Good afternoon, everyone. We start with two sequences.

The target, an interferon a3-like protein from the cichlid fish Simochromis diagramma, possibly one domain of it: MPLQDEDKLAFIVQILEEVAALFEEHRSSAPWEENTVENFLNIVNKQAEELRSCIGSHSYTTQKVQRRTEMYFKRLSNEILKKNGYSAEAWETIRNITKDHLSQCGFLVNSLGNAH

The starting binder, an antibody Fv with a heavy and a light variable domain: VH: EVQLQESGPSLVKPSQTLSLTCSVTGDSFLVGRWSWIRKFPGNKLEYMGYITSFGRAAYHPSLKSRISITRDTSKNQYYLQLNSVTTEDTATYYCASSYLYVWGAGTTVTVSS VL: DIVLTQSPATLSVTPGDSVSLSCRASQSVNDVLHWYQQKSHESPRLLIKYASERLSGIPSRFSGSGSGTDFTLSINSVETEDFGMYFCQQGRFARSTFGGGTKLEIK

Predicted starting complex, target first:
């Protein structure tokens, strides 16, 4: 079933939250310096905050979509990080996947705004 | 628009568990970060931790061994448990939305024999 | 943890005065610094987020400035409803911290 615009916003907020949680929980194993990770998380958290403010009181992502998103990020953690021993190469794969998600989030937000 | 309201006991004895509830109305509870913050006598504020929309909690390291934050999405509520309290845990406890910057009115909890 | 030092601790003024409240961080928090007002028996109210972004509904007499380690909340022409406590909060690090507060009181 296709998502409505506000359902897409709620989904993007959850993706940003899941990305932030992934980097927070395994931070000590990440190859990047603390300031680099903190700056990245600040960008992600600010984006999530801005999008959350746009979601209406009665327009919510269903629990089904939320569970699917949760399961996806559990697979990222298990199949990429844990299975590969939290290696720098595994973290670089996570970084690239995360970068693609953030790019897609920016595109969706722009298309919803549709301002000149 | 979004409203948060704390509830729970005002008096807890040392060594017991402090349990508080935050009820969220007027907005979706399924999306956001939901925090607990406390204010000690003397106006010092401490960020205790949060729970995310998917149920994952994060805690201040000084509380990590004693704190639990959980949620019940069917009730639009989230909860604080703080184990093994002492008189130093006497404070006003606030629940708050991290993304919307909205706080509850707070509930004062005294830990005393 | 990041220590936020607010000064002065107490500021006694007459309505109509203009004031500045200081918040200094022990290390850079970039622009992730928020200002709250808390009046007696009320919940904290966000005034300014990200150093300078005033929230909708906050009077234009409130403004924020600064970045890195030094931040200022300015109130042009204090009104009687402005008396109360003012806190800064840093959110750059997951272990968010608050300043000790500035009490704005009537002289």
């Amino acid at each position: 079933m296709p998502l409505q615009d506000e359902d897409k916003l709620a989904f993007i907020v959850q993706i940003l939250e899941e990305v932030a949680a992934l980097f927070e929980e395994h931070r000590s194993s990440a190859p990047w310096e603390e300031n680099t990770v903190e700056n990245f998380l600040n960008i992600v958290n600010k984006q999530a905050e801005e999008l959350r403010s746009c979601i209406g009181s009665h327009s919510y992502t269903t629990q089904k979509v939320q569970r699917r998103t949760e399961m996806y990020f559990k697979r990222l953690s298990n199949e990429i990080l844990k299975k590969n021993g939290y290696s720098a190469e595994a973290w670089e794969t996570i970084r690239n996947i995360t970068k693609d998600h953030l790019s897609q989030c920016g595109f969706l937000v722009n298309s919803l705004g549709n301002a000149h | 628009e979004v409203q948060l309201q704390e509830s729970g006991p005002s008096l807890v004895k040392p060594s017991q568990t402090l349990s508080l509830t935050c009820s969220v109305t007027g907005d979706s509870f399924l999306v956001g970060r939901w925090s607990w913050i406390r204010k000690f006598p003397g106006n010092k504020l401490e960020y205790m931790g949060y729970i995310t929309s998917f149920g994952r909690a994060a805690y201040h390291p000084s509380l990590k061994s004693r704190i639990s934050i959980t949620r019940d999405t069917s009730k639009n509520q989230y909860y604080l448990q703080l184990n093994s309290v002492t008189t130093e845990d006497t404070a006003t406890y606030y629940c708050a939305s991290s993304y919307l910057y909205v706080w509850g009115a707070g509930t004062t909890v005294t830990v005393s024999s | 943890d990041i220590v936020l030092t607010q000064s002065p601790a107490t500021l006694s003024v007459t309505p109509g005065d203009s004031v500045s409240l200081s918040c200094r961080a022990s290390q850079s928090v970039n622009d992730v610094l928020h200002w709250y007002q808390q009046k007696s028996h009320e919940s904290p109210r966000l005034l300014i987020k990200y150093a300078s972004e005033r929230l909708s509904g906050i009077p234009s007499r409130f403004s924020g400035s600064g970045s890195g380690t030094d931040f200022t909340l300015s109130i042009n022409s204090v009104e009687t409803e402005d008396f109360g406590m003012y806190f800064c909060q840093q959110g750059r690090f997951a272990r968010s911290t608050f300043g000790g507060g500035t009490k704005l009181e009537i002289k």

Residue numbers simply count along each chain, so they are not standard antibody numbering. The structures and the outcomes I describe were all computed; nobody measured binding, so every effect is a prediction.

The starting antibody sat mostly on helices of the target, over a surface rich in glutamate: E17, E18, E25, E38 and E49, with the basic residues K46 and R52 among them. On the heavy chain, R56 formed a salt bridge with E25, D27 formed one with R52, R33 hydrogen-bonded N45, and F54 lay against E17 and E18. On the light chain, K49 paired with E49, E53 paired with K46, and F93 rested on E38. Each mutant below was built on the best design so far, which I'll call the incumbent.

## Heavy V31→R

The heavy V31→R mutant was predicted to bind the target far less avidly than the incumbent, which stayed as it was. V31, in CDR-H1, had rested on the target's A10, V13 and R52, with its backbone hydrogen-bonded to R52. For the arginine, the modelling gave no placement we could trust, so there were no new contacts to compare. One possible reason is that a positive charge was a poor swap for a small greasy side chain beside R52.

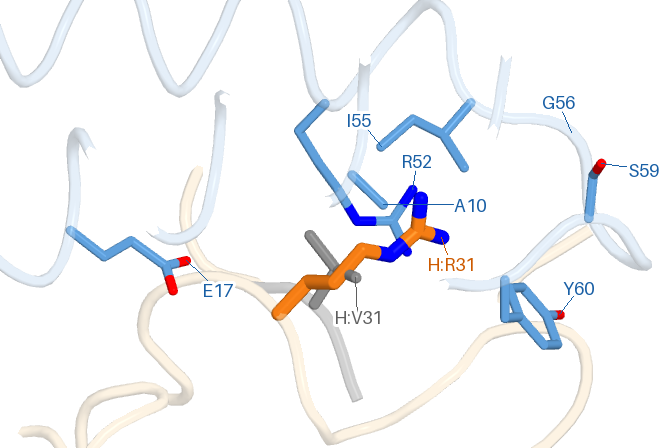
Heavy V31→R laid onto the earlier design's pose, with the old side chain in gray, the new one in orange and target residues, including A10, R52 and Y60, in blue. The close-ups each come from a single predicted structure, whose polar contacts are dashed; only those that persist from model to model count as bonds in the text.

## Heavy L30→S + heavy F54→L

With heavy L30→S + heavy F54→L, interaction with the target was predicted to be favoured, and this mutant became the incumbent. In CDR-H2, F54 had touched E17 and E18; L54 instead spread over Q14, E18, Q66 and T69. In CDR-H1, residue 30 exchanged a backbone hydrogen bond to Q66 for one to Q14. Nearby, heavy Y50 now met A21, and T52 met E17 and hydrogen-bonded E18. Perhaps the compact, flexible leucine settled among these side chains more easily than a rigid ring, but the two mutations came together, so neither can take the credit.

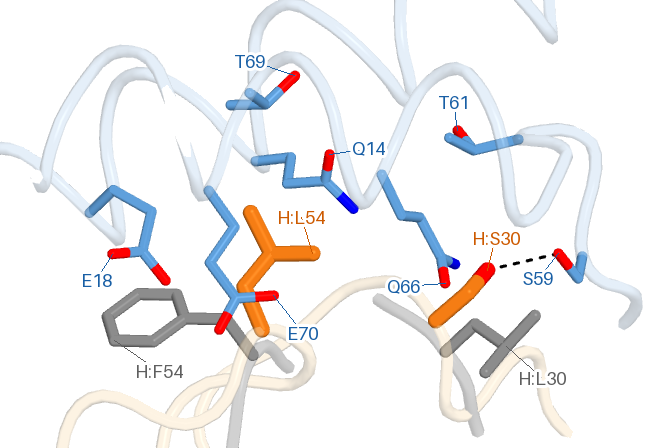
Heavy F54→L and L30→S, with target residues including Q14, E18, Q66 and T69.

## Heavy Y99→F + light K49→I

Heavy Y99→F + light K49→I left the antibody a weaker binder, by prediction, and the incumbent stood. Y99, in CDR-H3, had hydrogen-bonded E17 and lain against A48, E49 and R52. F99 has no hydroxyl, and it kept only E49 while picking up N45. Light K49, a framework residue, had held a salt bridge with E49, and isoleucine made only marginal contact there. A new salt bridge between light D31 and K46 evidently didn't make up the difference. The likely cost was lost polar and charged pairing with glutamates, though we can't say which mutation cost more.

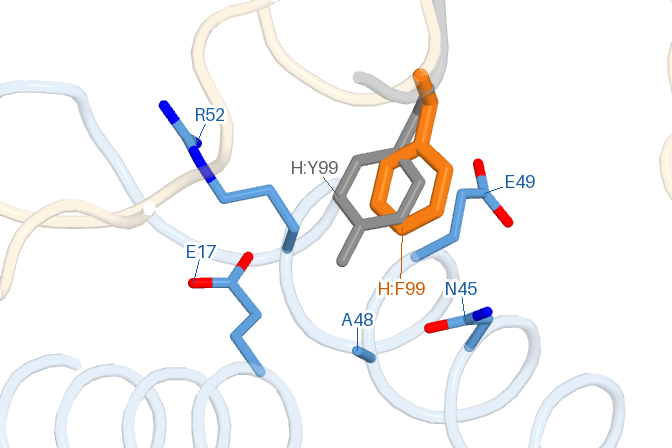
Heavy Y99→F, with target residues E17, N45, A48, E49 and R52.

## Heavy D27→Q + heavy Y50→E

Modelling suggested that, upon heavy D27→Q + heavy Y50→E, the binder lost affinity for the target, so the incumbent was kept. In CDR-H1, D27's salt bridge with R52 became a hydrogen bond from an uncharged glutamine. In CDR-H2, Y50 had rested on A21, and E50 found no lasting partner. A glutamate facing this acidic surface probably had little to gain, but the pair was tested together, so the blame stays shared.

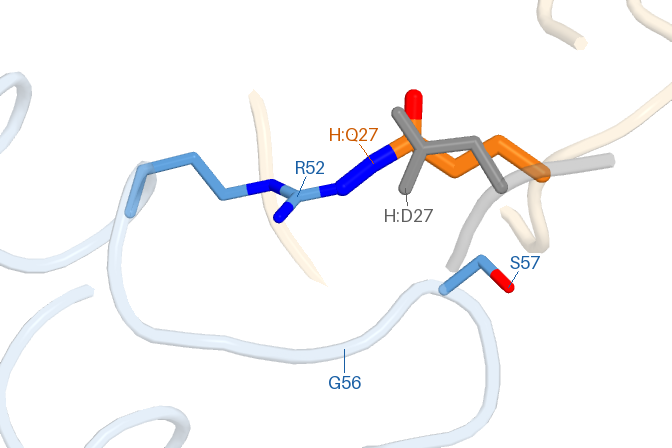
Heavy D27→Q, with target residues R52, G56 and S57.

## Light E53→W

The light E53→W mutant was expected to bind the target about as avidly as the incumbent, which was retained. E53, in CDR-L2, had only grazed K46 by this stage, and the tryptophan held no steady contact at all. Meanwhile light D31 formed a salt bridge with K46, and heavy T52 let go of E17. Little was lost at position 53, it seems, because little had been invested there.

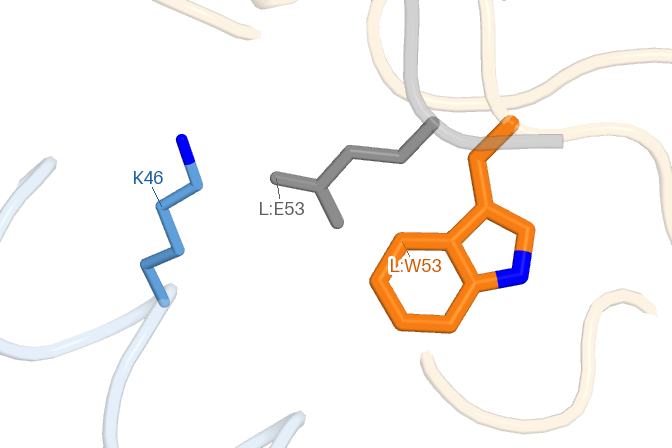
Light E53→W, with target residue K46.

## Heavy D27→Y + heavy G32→K

Under heavy D27→Y + heavy G32→K, interaction with the target was predicted to be strongly disfavoured, and the incumbent stayed. Both residues are in CDR-H1. D27 gave up its salt bridge with R52, and G32 its backbone hydrogen bond to E17; neither replacement found a steady partner. The whole antibody shifted. Heavy R33 left N45 and reached a salt bridge with E38, but it also came close to R27, another positive charge. A bulky lysine in place of glycine may have forced the move, though D27→Y could have contributed.

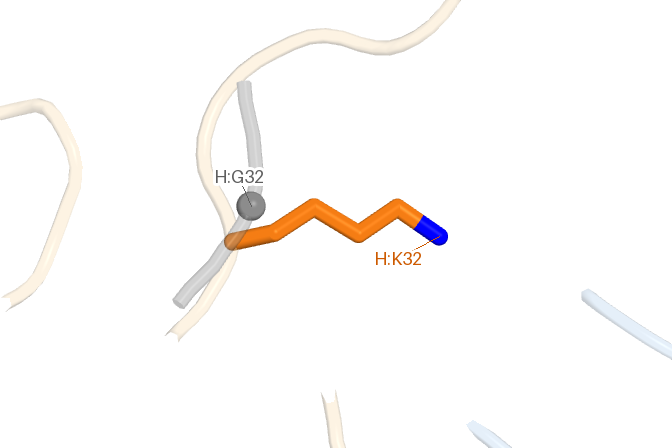
Heavy G32→K, with the old binder laid onto the new pose and no target residue close enough to draw.

## Heavy R33→L + heavy R56→V

Heavy R33→L + heavy R56→V left the antibody a much weaker binder, according to the modelling, and the incumbent held its place. R33, in CDR-H1, had hydrogen-bonded N45. R56, in CDR-H2, had formed salt bridges with both E18 and E25 while lying against A21 and L22. The model of the mutant was too uncertain to read new contacts from. The inference is simple enough: two positive charges were removed from an acidic surface. Which of them mattered more, this pair can't tell us.

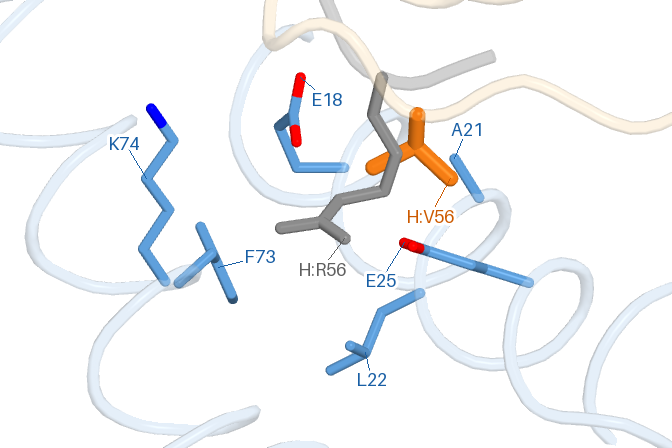
Heavy R56→V laid onto the earlier design's pose, with target residues including E18, A21, L22 and E25.

## Heavy G32→Y + light V32→Q

Modelling suggested that, upon heavy G32→Y + light V32→Q, the binder lost a great deal of affinity for the target, and the incumbent was unchanged. Heavy G32 had offered E17 a backbone hydrogen bond. Light V32, in CDR-L1, had only brushed N42. Again the mutant had no reliably modelled position. Bulk at heavy 32 is the plainer suspect, since glycine has no side chain to accommodate, but the light-chain mutation wasn't tested separately.

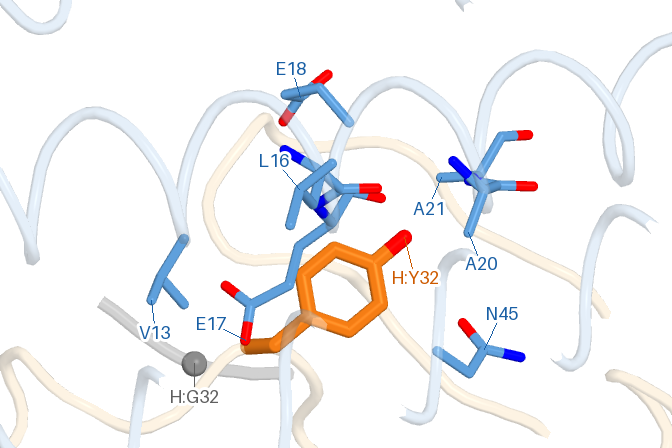
Heavy G32→Y laid onto the earlier design's pose, with target residues including V13, E17, A21 and N45.

## Heavy G26→E

The heavy G26→E mutant was predicted to bind the target just about as the incumbent did, so the incumbent remained. G26 lies at the edge of CDR-H1, where it had made slight contact with S57. E26 hydrogen-bonded S57, but through its backbone; the new side chain had no listed contact of its own. Elsewhere, heavy R56 gained a hydrogen bond to the backbone of F73, and L100 came to rest on R52. Those gains brought no clear predicted benefit, and the contacts don't explain why.

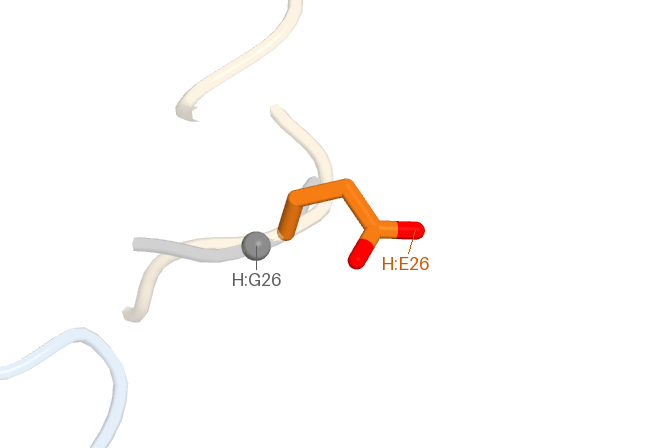
Heavy G26→E, with no target residue close enough to draw.

## Heavy L54→F + light G91→W

With heavy L54→F + light G91→W, interaction with the target was predicted to be disfavoured, and the incumbent stayed. At heavy 54, phenylalanine kept Q14 and Q66 but lost E18 and T69. In CDR-L3, light W91 made no more than the faint contact with N42 that glycine had made. The ring may have suited this mixed surface less well than leucine, but the added tryptophan clouds that reading.

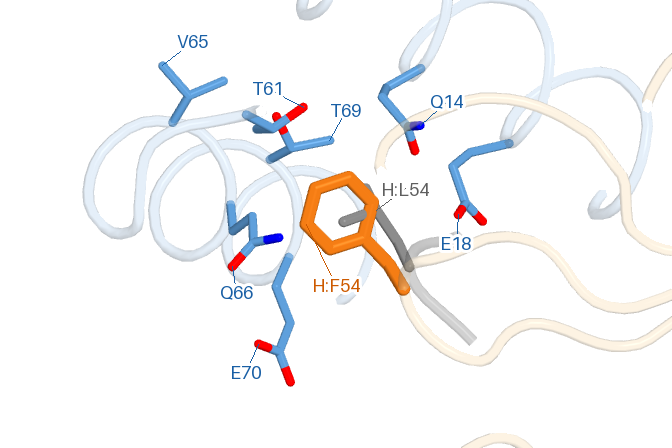
Heavy L54→F, with target residues including Q14, E18, Q66 and T69.

## Heavy L54→N

Heavy L54→N left the antibody a weaker binder, by prediction, so leucine stayed. This time the position was tested alone. N54 hydrogen-bonded E18 and lay against it, but contact with Q14, Q66 and T69 disappeared. The likely reason is that one polar contact didn't repay the loss of leucine's greasy surface.

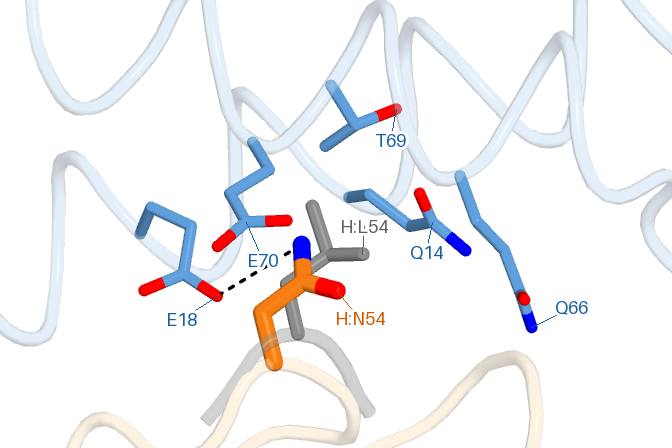
Heavy L54→N, with target residues Q14, E18, Q66, T69 and E70.

## Heavy S30→L + heavy V31→I

Modelling suggested that, upon heavy S30→L + heavy V31→I, the binder roughly retained its affinity for the target, and the incumbent was kept. L30 lost the backbone hydrogen bond to Q14. I31 still covered V13 and R52, lost A10, and gained a backbone hydrogen bond to R52. Heavy F29 also reached T61, and the S53 backbone hydrogen-bonded E17. Isoleucine closely resembles valine, which may be why so little changed at 31.

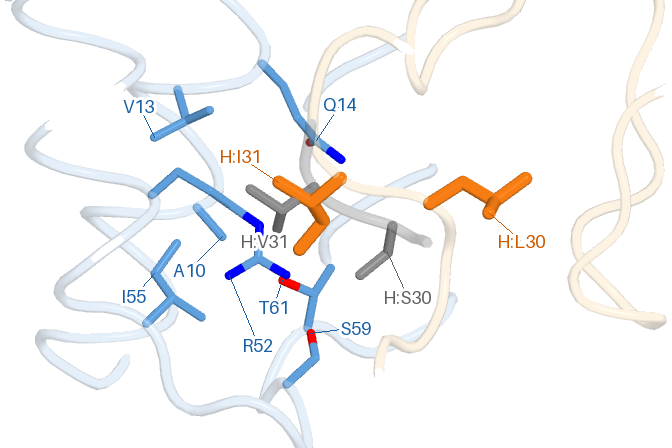
Heavy V31→I and S30→L, with target residues including A10, V13, Q14 and R52.

## Heavy L54→H

The heavy L54→H mutant was expected to bind the target about as avidly as the incumbent, which stayed in place. H54 rested on Q14 and E17, giving up E18, Q66 and T69. Heavy S28 gained S57 and V31 gained I55, while backbone hydrogen bonds from S30 to Q14 and from G32 to E17 were lost, as was Y50's contact with A21. Histidine can be both polar and aromatic, which may have helped it cope here where asparagine did not.

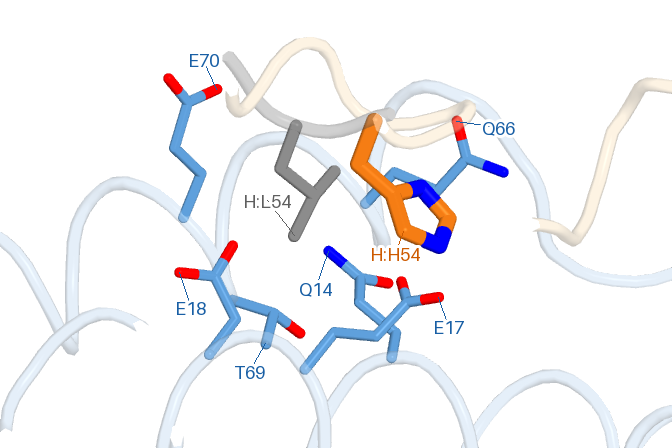
Heavy L54→H, with target residues including Q14, E17, E18 and Q66.

## Heavy G55→W

Under heavy G55→W, interaction with the target was predicted to be essentially unaffected, and the incumbent carried on. G55, in CDR-H2, had hardly met E18; W55 lay against E70. Next door, L54 exchanged Q14 and Q66 for F73 and a backbone hydrogen bond to E18. S53 hydrogen-bonded Q14, and T52 lost E17. Gains and losses may simply have balanced.

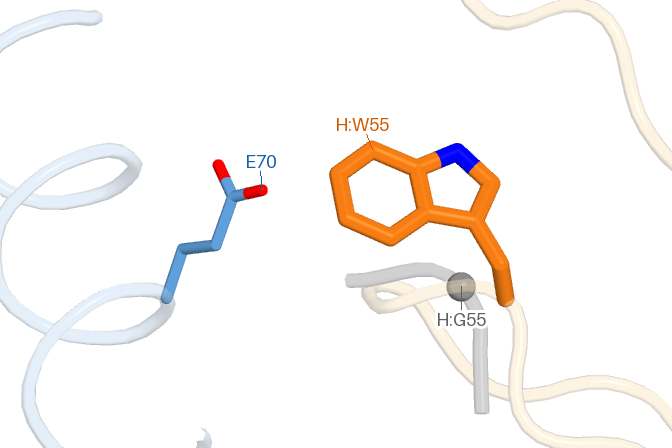
Heavy G55→W, with target residue E70.

## Heavy V31→R, on the newer background

Heavy V31→R, now alongside S30 and L54, left the antibody a stronger binder, by prediction, and became part of the incumbent. V31 had covered A10, V13 and R52. R31 instead hydrogen-bonded the backbone of G56 and lay against Y60. D27's salt bridge with R52, G32's backbone hydrogen bond to E17 and T52's contact with E17 were all lost, while S53 hydrogen-bonded Q14 and L54 reached F73 and made a backbone hydrogen bond to E18. Arginine's long polar side chain probably found partners that valine could not. The contacts don't settle why the same mutation fared so differently on the starting design.

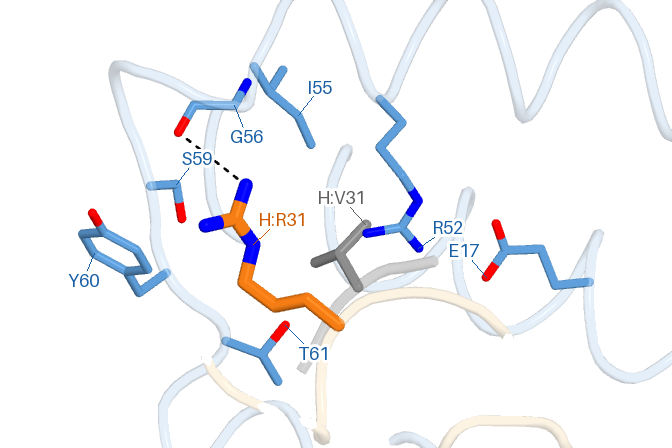
Heavy V31→R, with target residues including R52, G56, S59 and Y60.

## Light R92→P

Modelling suggested that, upon light R92→P, the binder roughly retained its affinity for the target, and the incumbent stood. R92, in CDR-L3, had hydrogen-bonded N39 and, through its backbone, N42; P92 only skimmed N45. Light N30 took over a hydrogen bond to N39, and heavy Y50 hydrogen-bonded E24. Against that, heavy Y99 lost A48 and light A94 lost a backbone hydrogen bond to E38. Replacement contacts may have covered for the arginine.

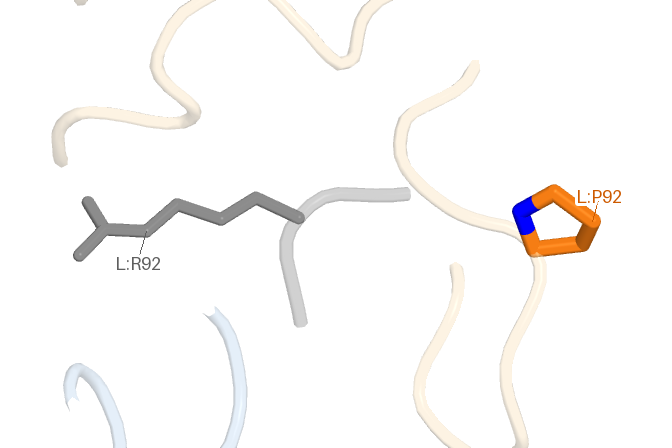
Light R92→P, with the old binder laid onto the new pose and no target residue close enough to draw.

## Light F93→G

The light F93→G mutant was predicted to bind the target more avidly than the incumbent, and it was carried forward. F93, in CDR-L3, had rested on E38; G93 made only slight contact with E24 and N45. Heavy Y50 now hydrogen-bonded E24 and lay against it, and L54 regained Q14 while losing F73 and its backbone hydrogen bond to E18. T52 also lost its packing against E18. Removing a bulky ring may have let the chains settle better. The Y50–E24 contact can't be the whole story, since it also appeared with R92→P, where little changed.

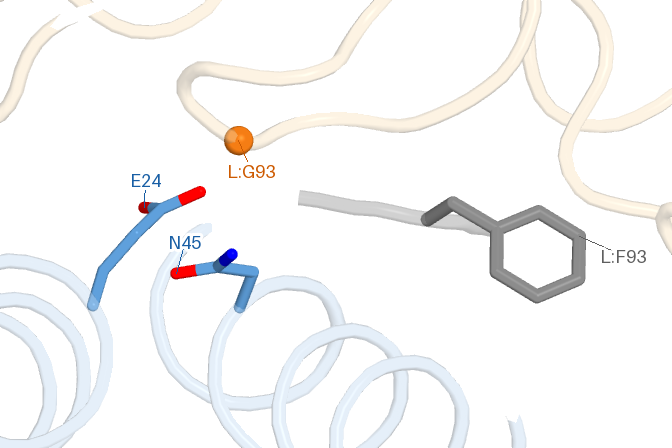
Light F93→G, with the old binder laid onto the new pose and target residues E24 and N45.

## Heavy Y101→S

With heavy Y101→S, interaction with the target was predicted to be largely unaffected, and the incumbent was retained. Y101, in CDR-H3, had hydrogen-bonded E49 and lain against it, whereas S101 was left without a steady partner. Light K49 formed a salt bridge with E49, and heavy S98 lost R52. The new charge pair may have compensated for the missing tyrosine.

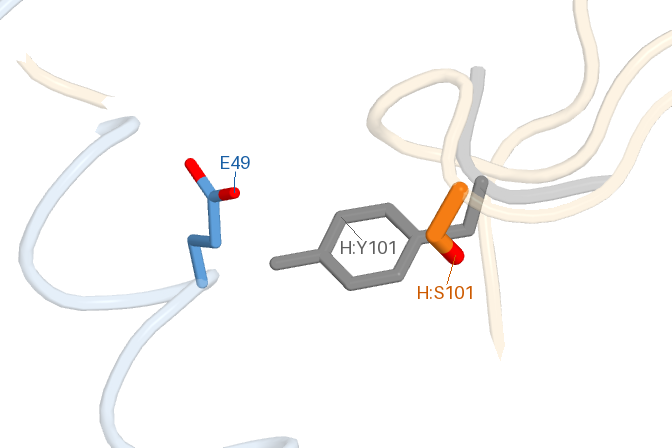
Heavy Y101→S, with target residue E49.

## The design we ended with

The best design carried heavy L30→S, V31→R and F54→L, plus light F93→G, and was predicted to bind far better than the starting antibody: VH: EVQLQESGPSLVKPSQTLSLTCSVTGDSFSRGRWSWIRKFPGNKLEYMGYITSLGRAAYHPSLKSRISITRDTSKNQYYLQLNSVTTEDTATYYCASSYLYVWGAGTTVTVSS VL: DIVLTQSPATLSVTPGDSVSLSCRASQSVNDVLHWYQQKSHESPRLLIKYASERLSGIPSRFSGSGSGTDFTLSINSVETEDFGMYFCQQGRGARSTFGGGTKLEIK

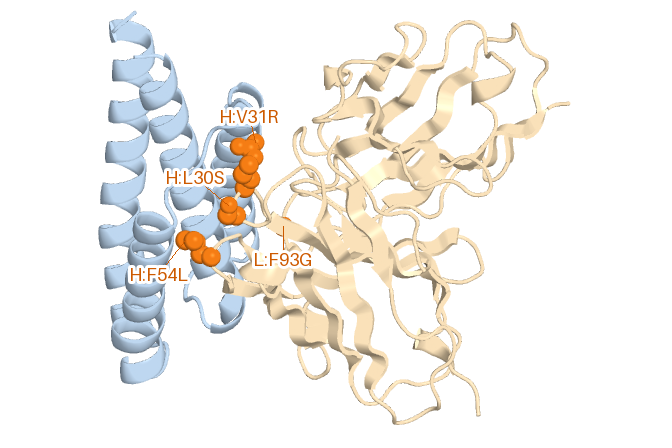
The whole final complex, with the target in pale blue, the binder in pale orange and the side chains changed from the start as orange spheres.

## What this target wants from a binder

The predictions favor positive charge facing the glutamates. In the final model, heavy R56 paired with E18 and E25, light R92 with E49, and light R95 with E34. Keep heavy R33 and R56 unless they're tested separately, because losing both was predicted to be very costly. Light R92 looked more replaceable.

At heavy 54, a medium-sized greasy side chain did well: leucine covered Q14, E18, Q66, T69 and E70. Histidine was tolerated and asparagine was not, while phenylalanine fared worse only in company with other mutations. At heavy 31, arginine suited the improved background, reaching the backbones of G56 and S59, but not the starting one, so that advice depends on context.

Tyrosines that can hydrogen-bond glutamates, such as heavy Y50 with E24 and Y99 with E17, look worth keeping, though their losses were only tested in pairs. Heavy Y101 seemed dispensable.

As for what to avoid, the predictions warn against large side chains at heavy 32, where lysine and tyrosine both went badly, each with a partner mutation. They also count against glutamate at heavy 50, with the same caveat, and against a bulky ring at light 93, where glycine did better on its own.